# Nanobody mutations against a HicB-like antitoxin

The target was a HicB-like antitoxin domain-containing protein from unclassified Betaproteobacteria.

Target sequence: MDRPVVSLTAVFLKGKHGGYVGFVEELPNVNSQGQTIDEARDNLQRLAAVVFEEERAQSAELLEGKDVVREQFQVEIPRA

Starting nanobody (VHH), numbered sequentially along the chain: QVQLVESGGGLVQSGDSLRLSCTASGRIISFAYTGWYRQAPGKRRELVADIDTEDNTYYADSVKGRFTISRDNTKDTVYLQMNSLKPEDTAVYYCNAYDVHRDVDYWGKGTQVTVSS

Backbone model:
């Protein structure tokens, strides 16, 4: 598997006009809509992935030409 | 702290068109719903139209076919195109953005639309 995976928490609730709204607890600016929870989940996953890709692309652009060190690291999330 | 700034209101005649704009100080796509409410003197504030993050639109029955909501994410702006205006559309129009993460509505200060006979 070539792609990193992150575990996030999705929350779904009834939409204002029917259907469902989904959001990611760890990414407050990421939300989606769907007629079913399954649709809202699929849309939420797609949007979250896009957000990660956009942030990485923006970071790469800002760092262009700079002498940097990159490393992967992992963080354990504290229990609530 | 999100600021919403409306523009485009005014005095027009029955049958005319107006286009309202609302610009957000933050990313407009961050809100589950953005749109427009209106309040006429002596009446409750009512939802006119909104648009969600998947571009699904909702319109109050009284404006369907005459009003069109749209969003430009690059300008963080939501628009309300109001065609075939009627005296009954006279109201203060408020931009609204709903942050589902915080369960908070943000409101603009409103823009007056007056439609004379």
């Amino acid at each position: 598997m070539d792609r990193p995976v992150v575990s996030l928490t999705a929350v779904f609730l009834k939409g204002k006009h029917g259907g469902y709204v989904g959001f990611v607890e760890e990414l407050p600016n990421v939300n989606s809509q769907g007629q079913t929870i399954d649709e809202a989940r699929d849309n939420l996953q797609r949007l979250a992935a896009v957000v990660f890709e956009e942030e990485r692309a923006q970071s790469a652009e800002l760092l262009e030409g700079k002498d940097v060190v990159r490393e992967q690291f992992q963080v354990e999330i504290p229990r609530a | 702290q999100v600021q919403l700034v409306e523009s485009g209101g005014g005095l027009v005649q029955s049958g005319d068109s107006l286009r309202l704009s609302c610009t957000a100080s933050g990313r407009i796509i961050s809100f589950a719903y953005t749109g427009w409410y209106r309040q006429a003197p002596g009446k409750r504030r009512e939802l006119v139209a909104d648009i969600d993050t998947e571009d699904n639109t909702y319109y109050a029955d009284s404006v369907k076919g005459r009003f069109t909501i749209s969003r430009d994410n690059t300008k963080d702006t939501v628009y309300l195109q109001m065609n075939s205006l009627k005296p009954e559309d006279t109201a203060v129009y408020y931009c609204n953005a709903y942050d589902v993460h915080r369960d908070v509505d943000y409101w603009g200060k409103g823009t007056q639309v007056t439609v004379s006979s």

The structures and binding effects described here, however plausible, were computed rather than measured.

## Glu54→Ser

Glu54→Ser, in the binder's CDR2, was predicted to weaken binding. The glutamate had formed a salt bridge with target Arg46 and rested against target Gln33 and Asn43. Serine made only a backbone hydrogen bond to Gln33. Although binder Thr53 gained a hydrogen bond to the backbone of target Asn31, this apparently could not make up for the lost charge and reach.

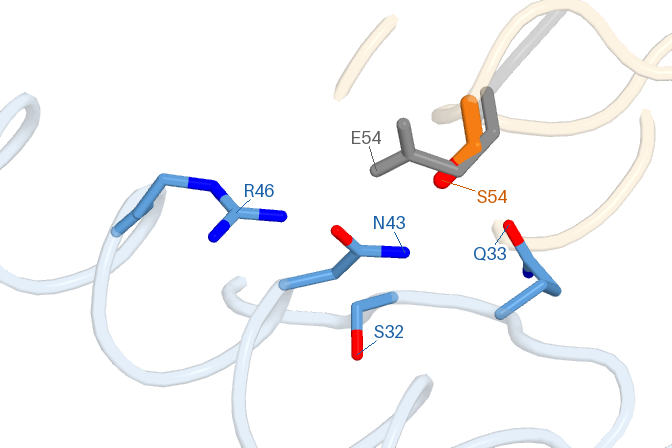
Glu54→Ser, with the old side chain in gray, the new one in orange, and target Ser32, Gln33, Asn43 and Arg46 in blue. The close-ups each come from a single predicted structure, whose polar contacts are dashed; the text goes by what most predictions agree on, which may be fewer bonds.

## Asp50→Asn

The CDR2 mutant Asp50→Asn was predicted to bind far more weakly than the parent sequence. Aspartate had made a salt bridge with target Lys16 and both touched and hydrogen-bonded to target His17. The mutant could not be placed reliably on the target. Since asparagine is similar in size but uncharged, the negative charge was probably what mattered.

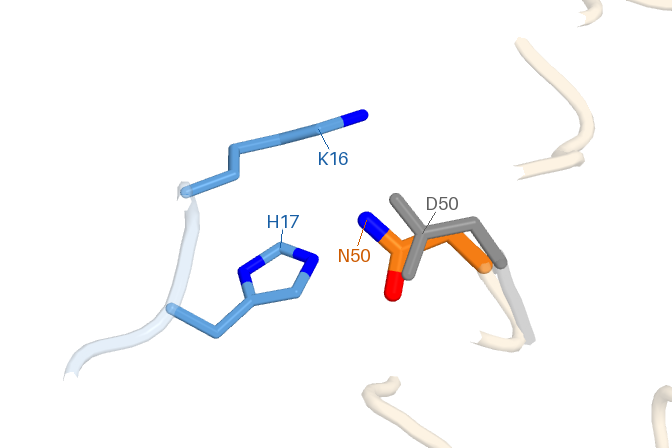
Asp50→Asn, laid onto the earlier design's pose, with target Lys16 and His17.

## Phe31→Ser

In CDR1, Phe31→Ser was expected to reduce affinity sharply. The phenylalanine had only grazed target Asn31, and the mutant had no dependable binding geometry, so contacts did not explain the loss. A large hydrophobic side chain may support the shape of the loop.

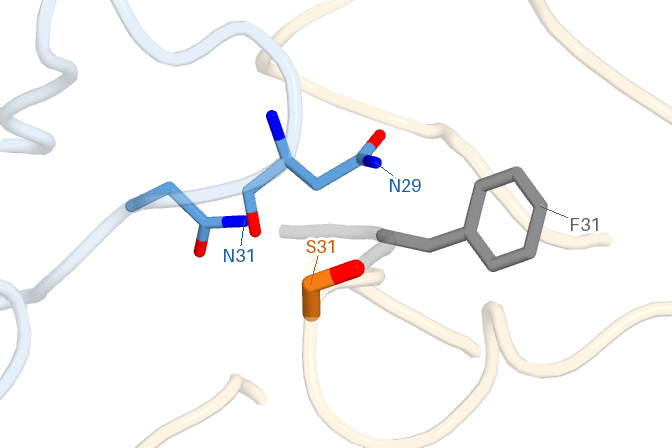
Phe31→Ser, superimposed on the earlier design's pose, with target Asn29 and Asn31.

## Thr53→Tyr

Thr53→Tyr, in CDR2, was predicted to be strongly deleterious. Threonine had hydrogen-bonded to target Asn31, whereas tyrosine gave no convincing complex. The ring may have been too bulky to fit beside this strand of the target.

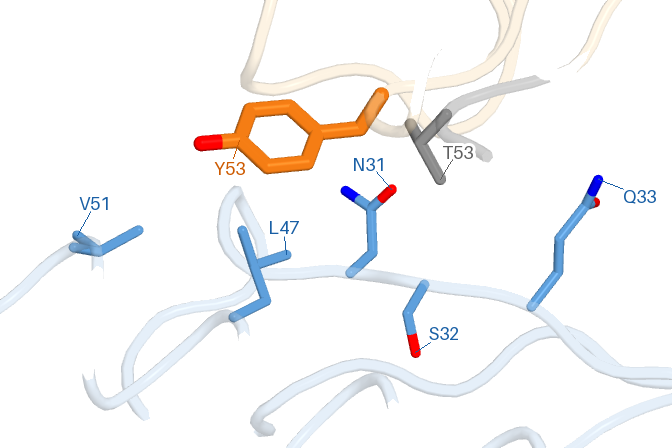
Thr53→Tyr with target Asn31, Ser32, Gln33, Leu47 and Val51.

## Asp50→Tyr

With Asp50→Tyr, the nanobody was predicted to bind much more weakly. Its position on the target became uncertain, leaving the new contacts unknown. Tyrosine removed the charge that had paired with target Lys16 and added bulk near target His17, and either could have contributed.

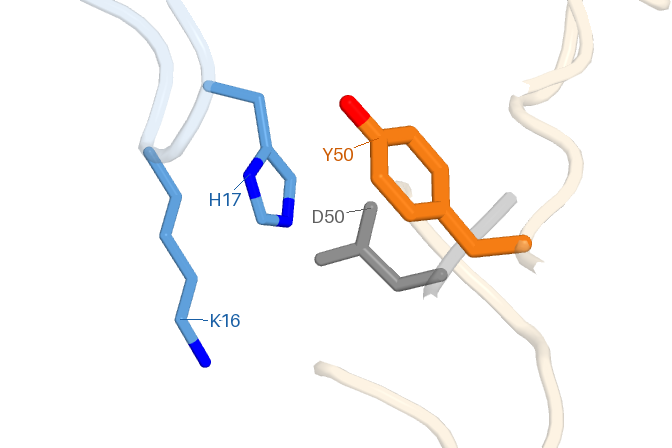
Asp50→Tyr beside target Lys16 and His17.

## Ala32→Met

The CDR1 mutation Ala32→Met was predicted to weaken binding greatly. Alanine had made a backbone hydrogen bond to target Gln33, and no trustworthy arrangement emerged for the mutant. Such a bond needs the chains to lie close together, which a long side chain may have prevented.

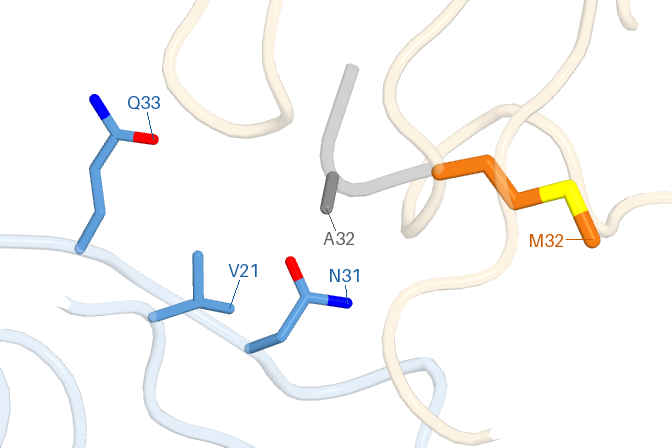
Ala32→Met with target Val21, Asn31 and Gln33.

## Tyr58→Asn

Tyr58→Asn, in CDR2, was expected to reduce affinity substantially. The tyrosine had lain against target His17, and the small, polar asparagine probably could not replace its broad surface. The modelled complex was too uncertain to confirm this.

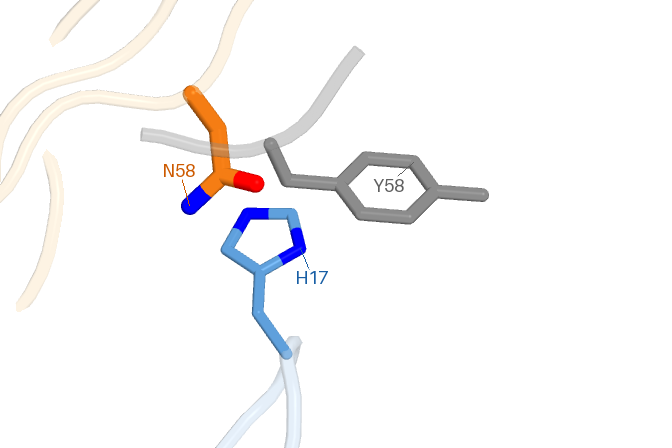
Tyr58→Asn beside target His17.

## Thr53→Asn

The Thr53→Asn mutant was predicted to bind more tightly and became the parent sequence. Like threonine, asparagine hydrogen-bonded to target Asn31, but it also bonded to that residue's backbone and made a backbone hydrogen bond to target Gln33. Next to it, binder Glu54 gained a hydrogen bond to target Ser32. A compact amide can both donate and accept hydrogen bonds, which plausibly suited this polar strand better than threonine's hydroxyl or tyrosine's large ring.

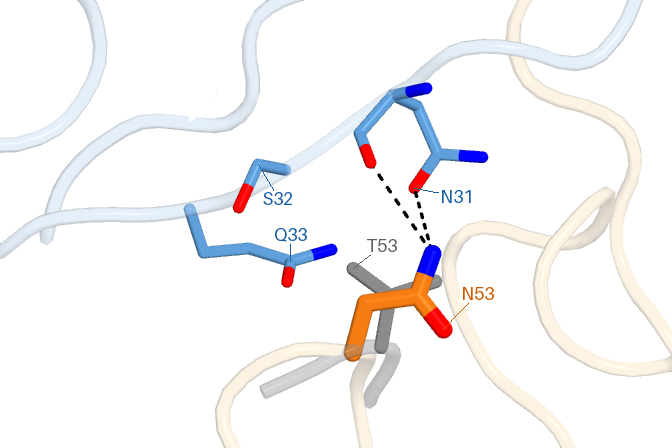
Thr53→Asn with target Asn31, Ser32 and Gln33.

## Tyr58→Asn, revisited

On the parent sequence carrying Asn53, Tyr58→Asn was again predicted to be strongly deleterious. Asparagine still touched target His17 and even hydrogen-bonded to it, while binder Tyr33 and Tyr98 gained contacts with target His17 and Lys16, respectively.

However, target Lys16 lost its salt bridge with binder Asp50 and its hydrogen bond with binder Tyr37, a framework residue. Binder Glu54 also lost a backbone hydrogen bond to target Gln33. The disruption around the lysine probably outweighed the local gain.

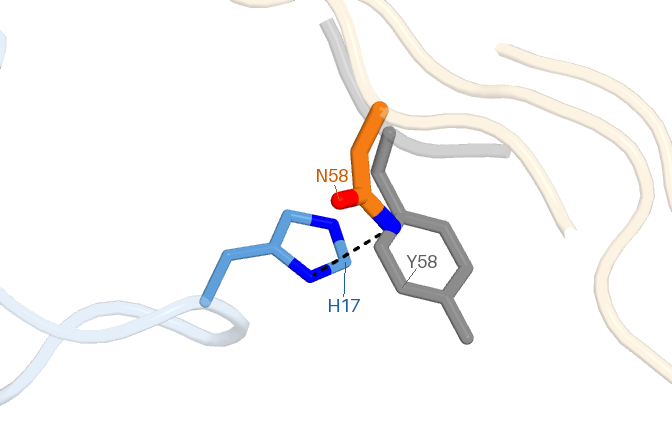
Tyr58→Asn with target His17.

## Ile29→Arg

Ile29→Arg, in CDR1, was expected to enhance affinity and was carried forward alongside Asn53. Arginine kept the backbone hydrogen bond that isoleucine had made to target Asn31 and added a salt bridge to the target's Glu54, on a helix.

Binder Arg27 gave up its own salt bridge to that glutamate. Binder Asn53 lost its bond to the backbone of target Asn31, and the binder's Glu54 lost its backbone bond to target Gln33. The net gain suggested that position 29 was the better place from which to reach the acidic side chain.

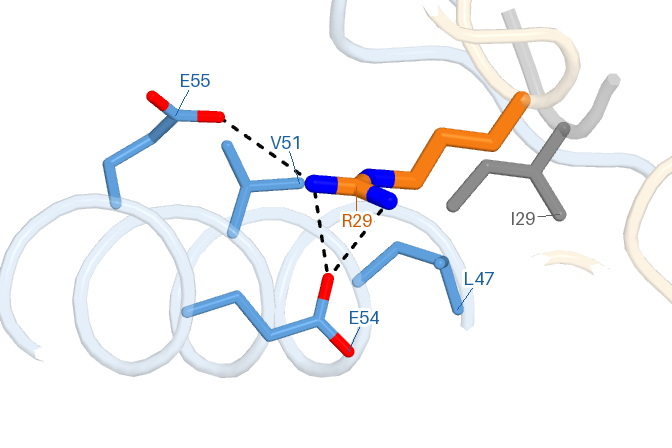
Ile29→Arg with target Leu47, Val51, Glu54 and Glu55.

## Tyr58→Trp

Tyr58→Trp was predicted to be neutral relative to the new parent sequence and was not kept. Tryptophan lay against target His17 as tyrosine had, so the larger ring seemed to fit without adding anything useful.

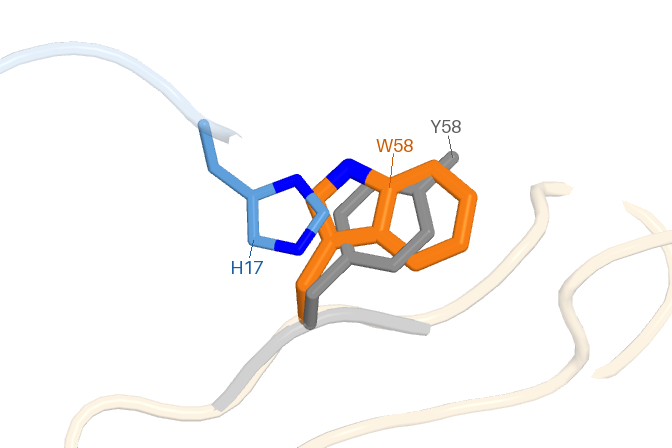
Tyr58→Trp beside target His17.

## Tyr58→Phe

Predicted affinity was also about the same with Tyr58→Phe, and tyrosine stayed. Phenylalanine preserved the contact with target His17. Together with the tryptophan and asparagine mutants, this suggested that the position needed an aromatic ring but not the hydroxyl.

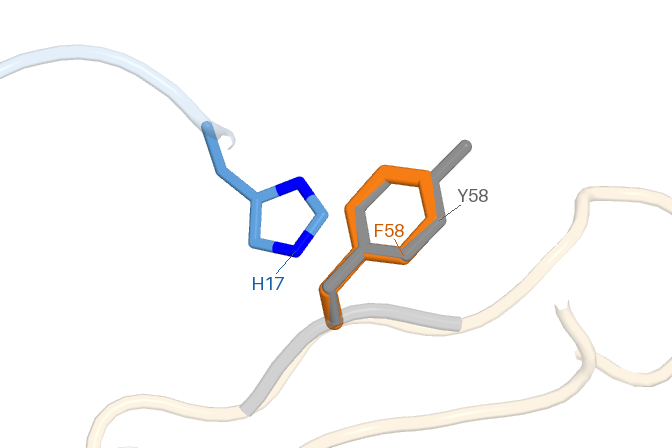
Tyr58→Phe beside target His17.

## Phe31→Leu

The Phe31→Leu mutant was predicted to bind about as tightly as the parent sequence, which was retained. Leucine, like phenylalanine, only brushed target Asn31. That leucine was tolerated where serine had not been was consistent with a structural need for hydrophobic bulk, aromatic or otherwise.

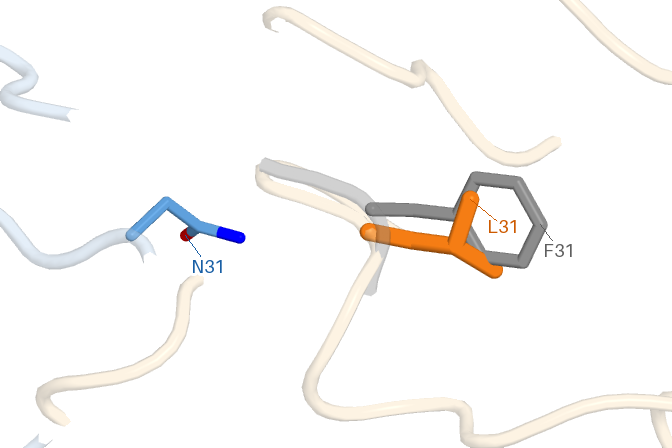
Phe31→Leu with target Asn31.

## Asp50→Tyr, revisited

Tried with binder Arg29 and Asn53 in place, Asp50→Tyr was still predicted to weaken binding severely. Tyrosine touched target His17 but lost both the hydrogen bond to it and the salt bridge to target Lys16. Binder Tyr37 no longer bonded to Lys16, and binder Tyr58 came away from His17.

Elsewhere on the binder, Tyr33 met target His17, Tyr98 met target Lys16, and Asp105 formed a salt bridge with that lysine. A charge supplied from another position apparently could not replace the network around Asp50.

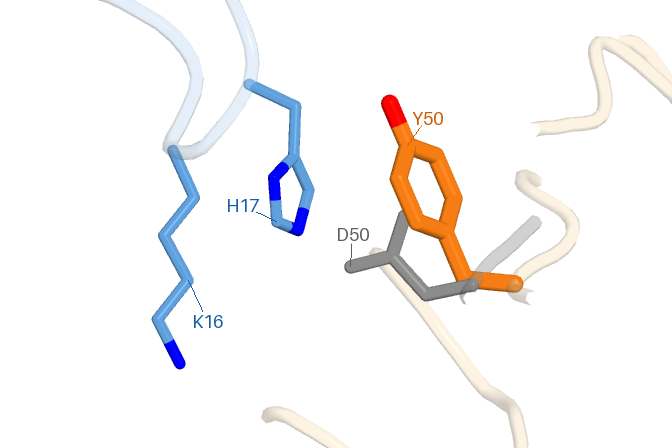
Asp50→Tyr with target Lys16 and His17.

## Ser30→Thr

Ser30→Thr, in CDR1, was expected to leave affinity essentially unchanged and was not adopted. Both residues sat against target Asn29 and made a backbone hydrogen bond to target Asn31. The extra methyl group seemed to find no new partner.

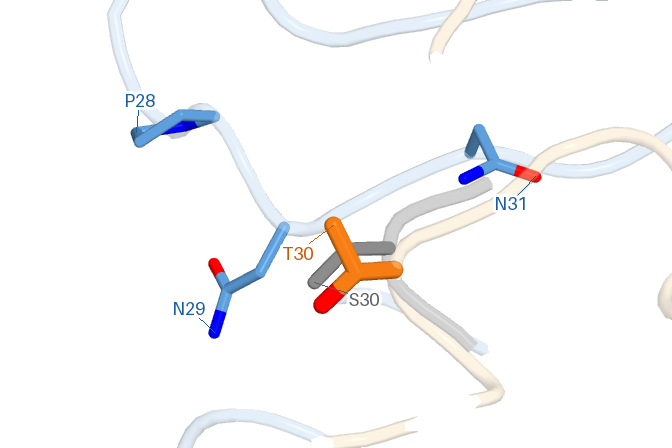
Ser30→Thr with target Pro28, Asn29 and Asn31.

## Asn56→Lys

The CDR2 mutation Asn56→Lys was predicted to be neutral, leaving the parent sequence as it was. Asparagine had no persistent contact with the target, and lysine only just reached target Gln35. The position probably lay too far toward the rim for the added charge to matter.

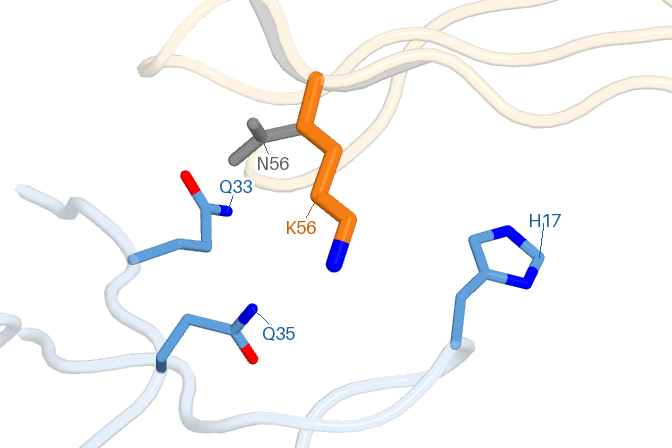
Asn56→Lys with target His17, Gln33 and Gln35.

## The resulting design

The best design carried Ile29→Arg + Thr53→Asn and was predicted to bind far more tightly than the starting nanobody. Its interface was modelled with moderate confidence.

Final sequence: QVQLVESGGGLVQSGDSLRLSCTASGRIRSFAYTGWYRQAPGKRRELVADIDNEDNTYYADSVKGRFTISRDNTKDTVYLQMNSLKPEDTAVYYCNAYDVHRDVDYWGKGTQVTVSS

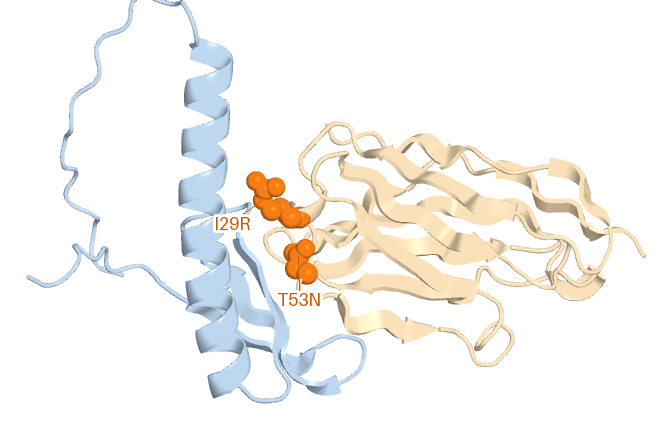
The whole final complex, with the target in pale blue, the binder in pale orange, and the side chains that differ from the start as orange spheres.

## What the target wants from a binder

At target Lys16 and His17, the predictions favored a negatively charged Asp50 on the binder, supported by an aromatic residue at position 58. Along the target strand from Asn31 to Gln33, they favored backbone hydrogen bonds from CDR1, a small Ala32 and a compact, polar Asn53. At the helical residues, they favored complementary charges, with binder Glu54 facing target Arg46 and binder Arg29 facing target Glu54. In CDR3, Val100 and His101 covered the area around target Phe23, although neither was varied.

The predictions argued against removing the binder's charge at 50 or 54, placing bulky residues at 32 or 53, or substituting small polar residues for the ring at 58 or the hydrophobic side chain at 31. Conservative swaps at 30, 31 and 58, and lysine at 56, were tolerated but brought no predicted gain.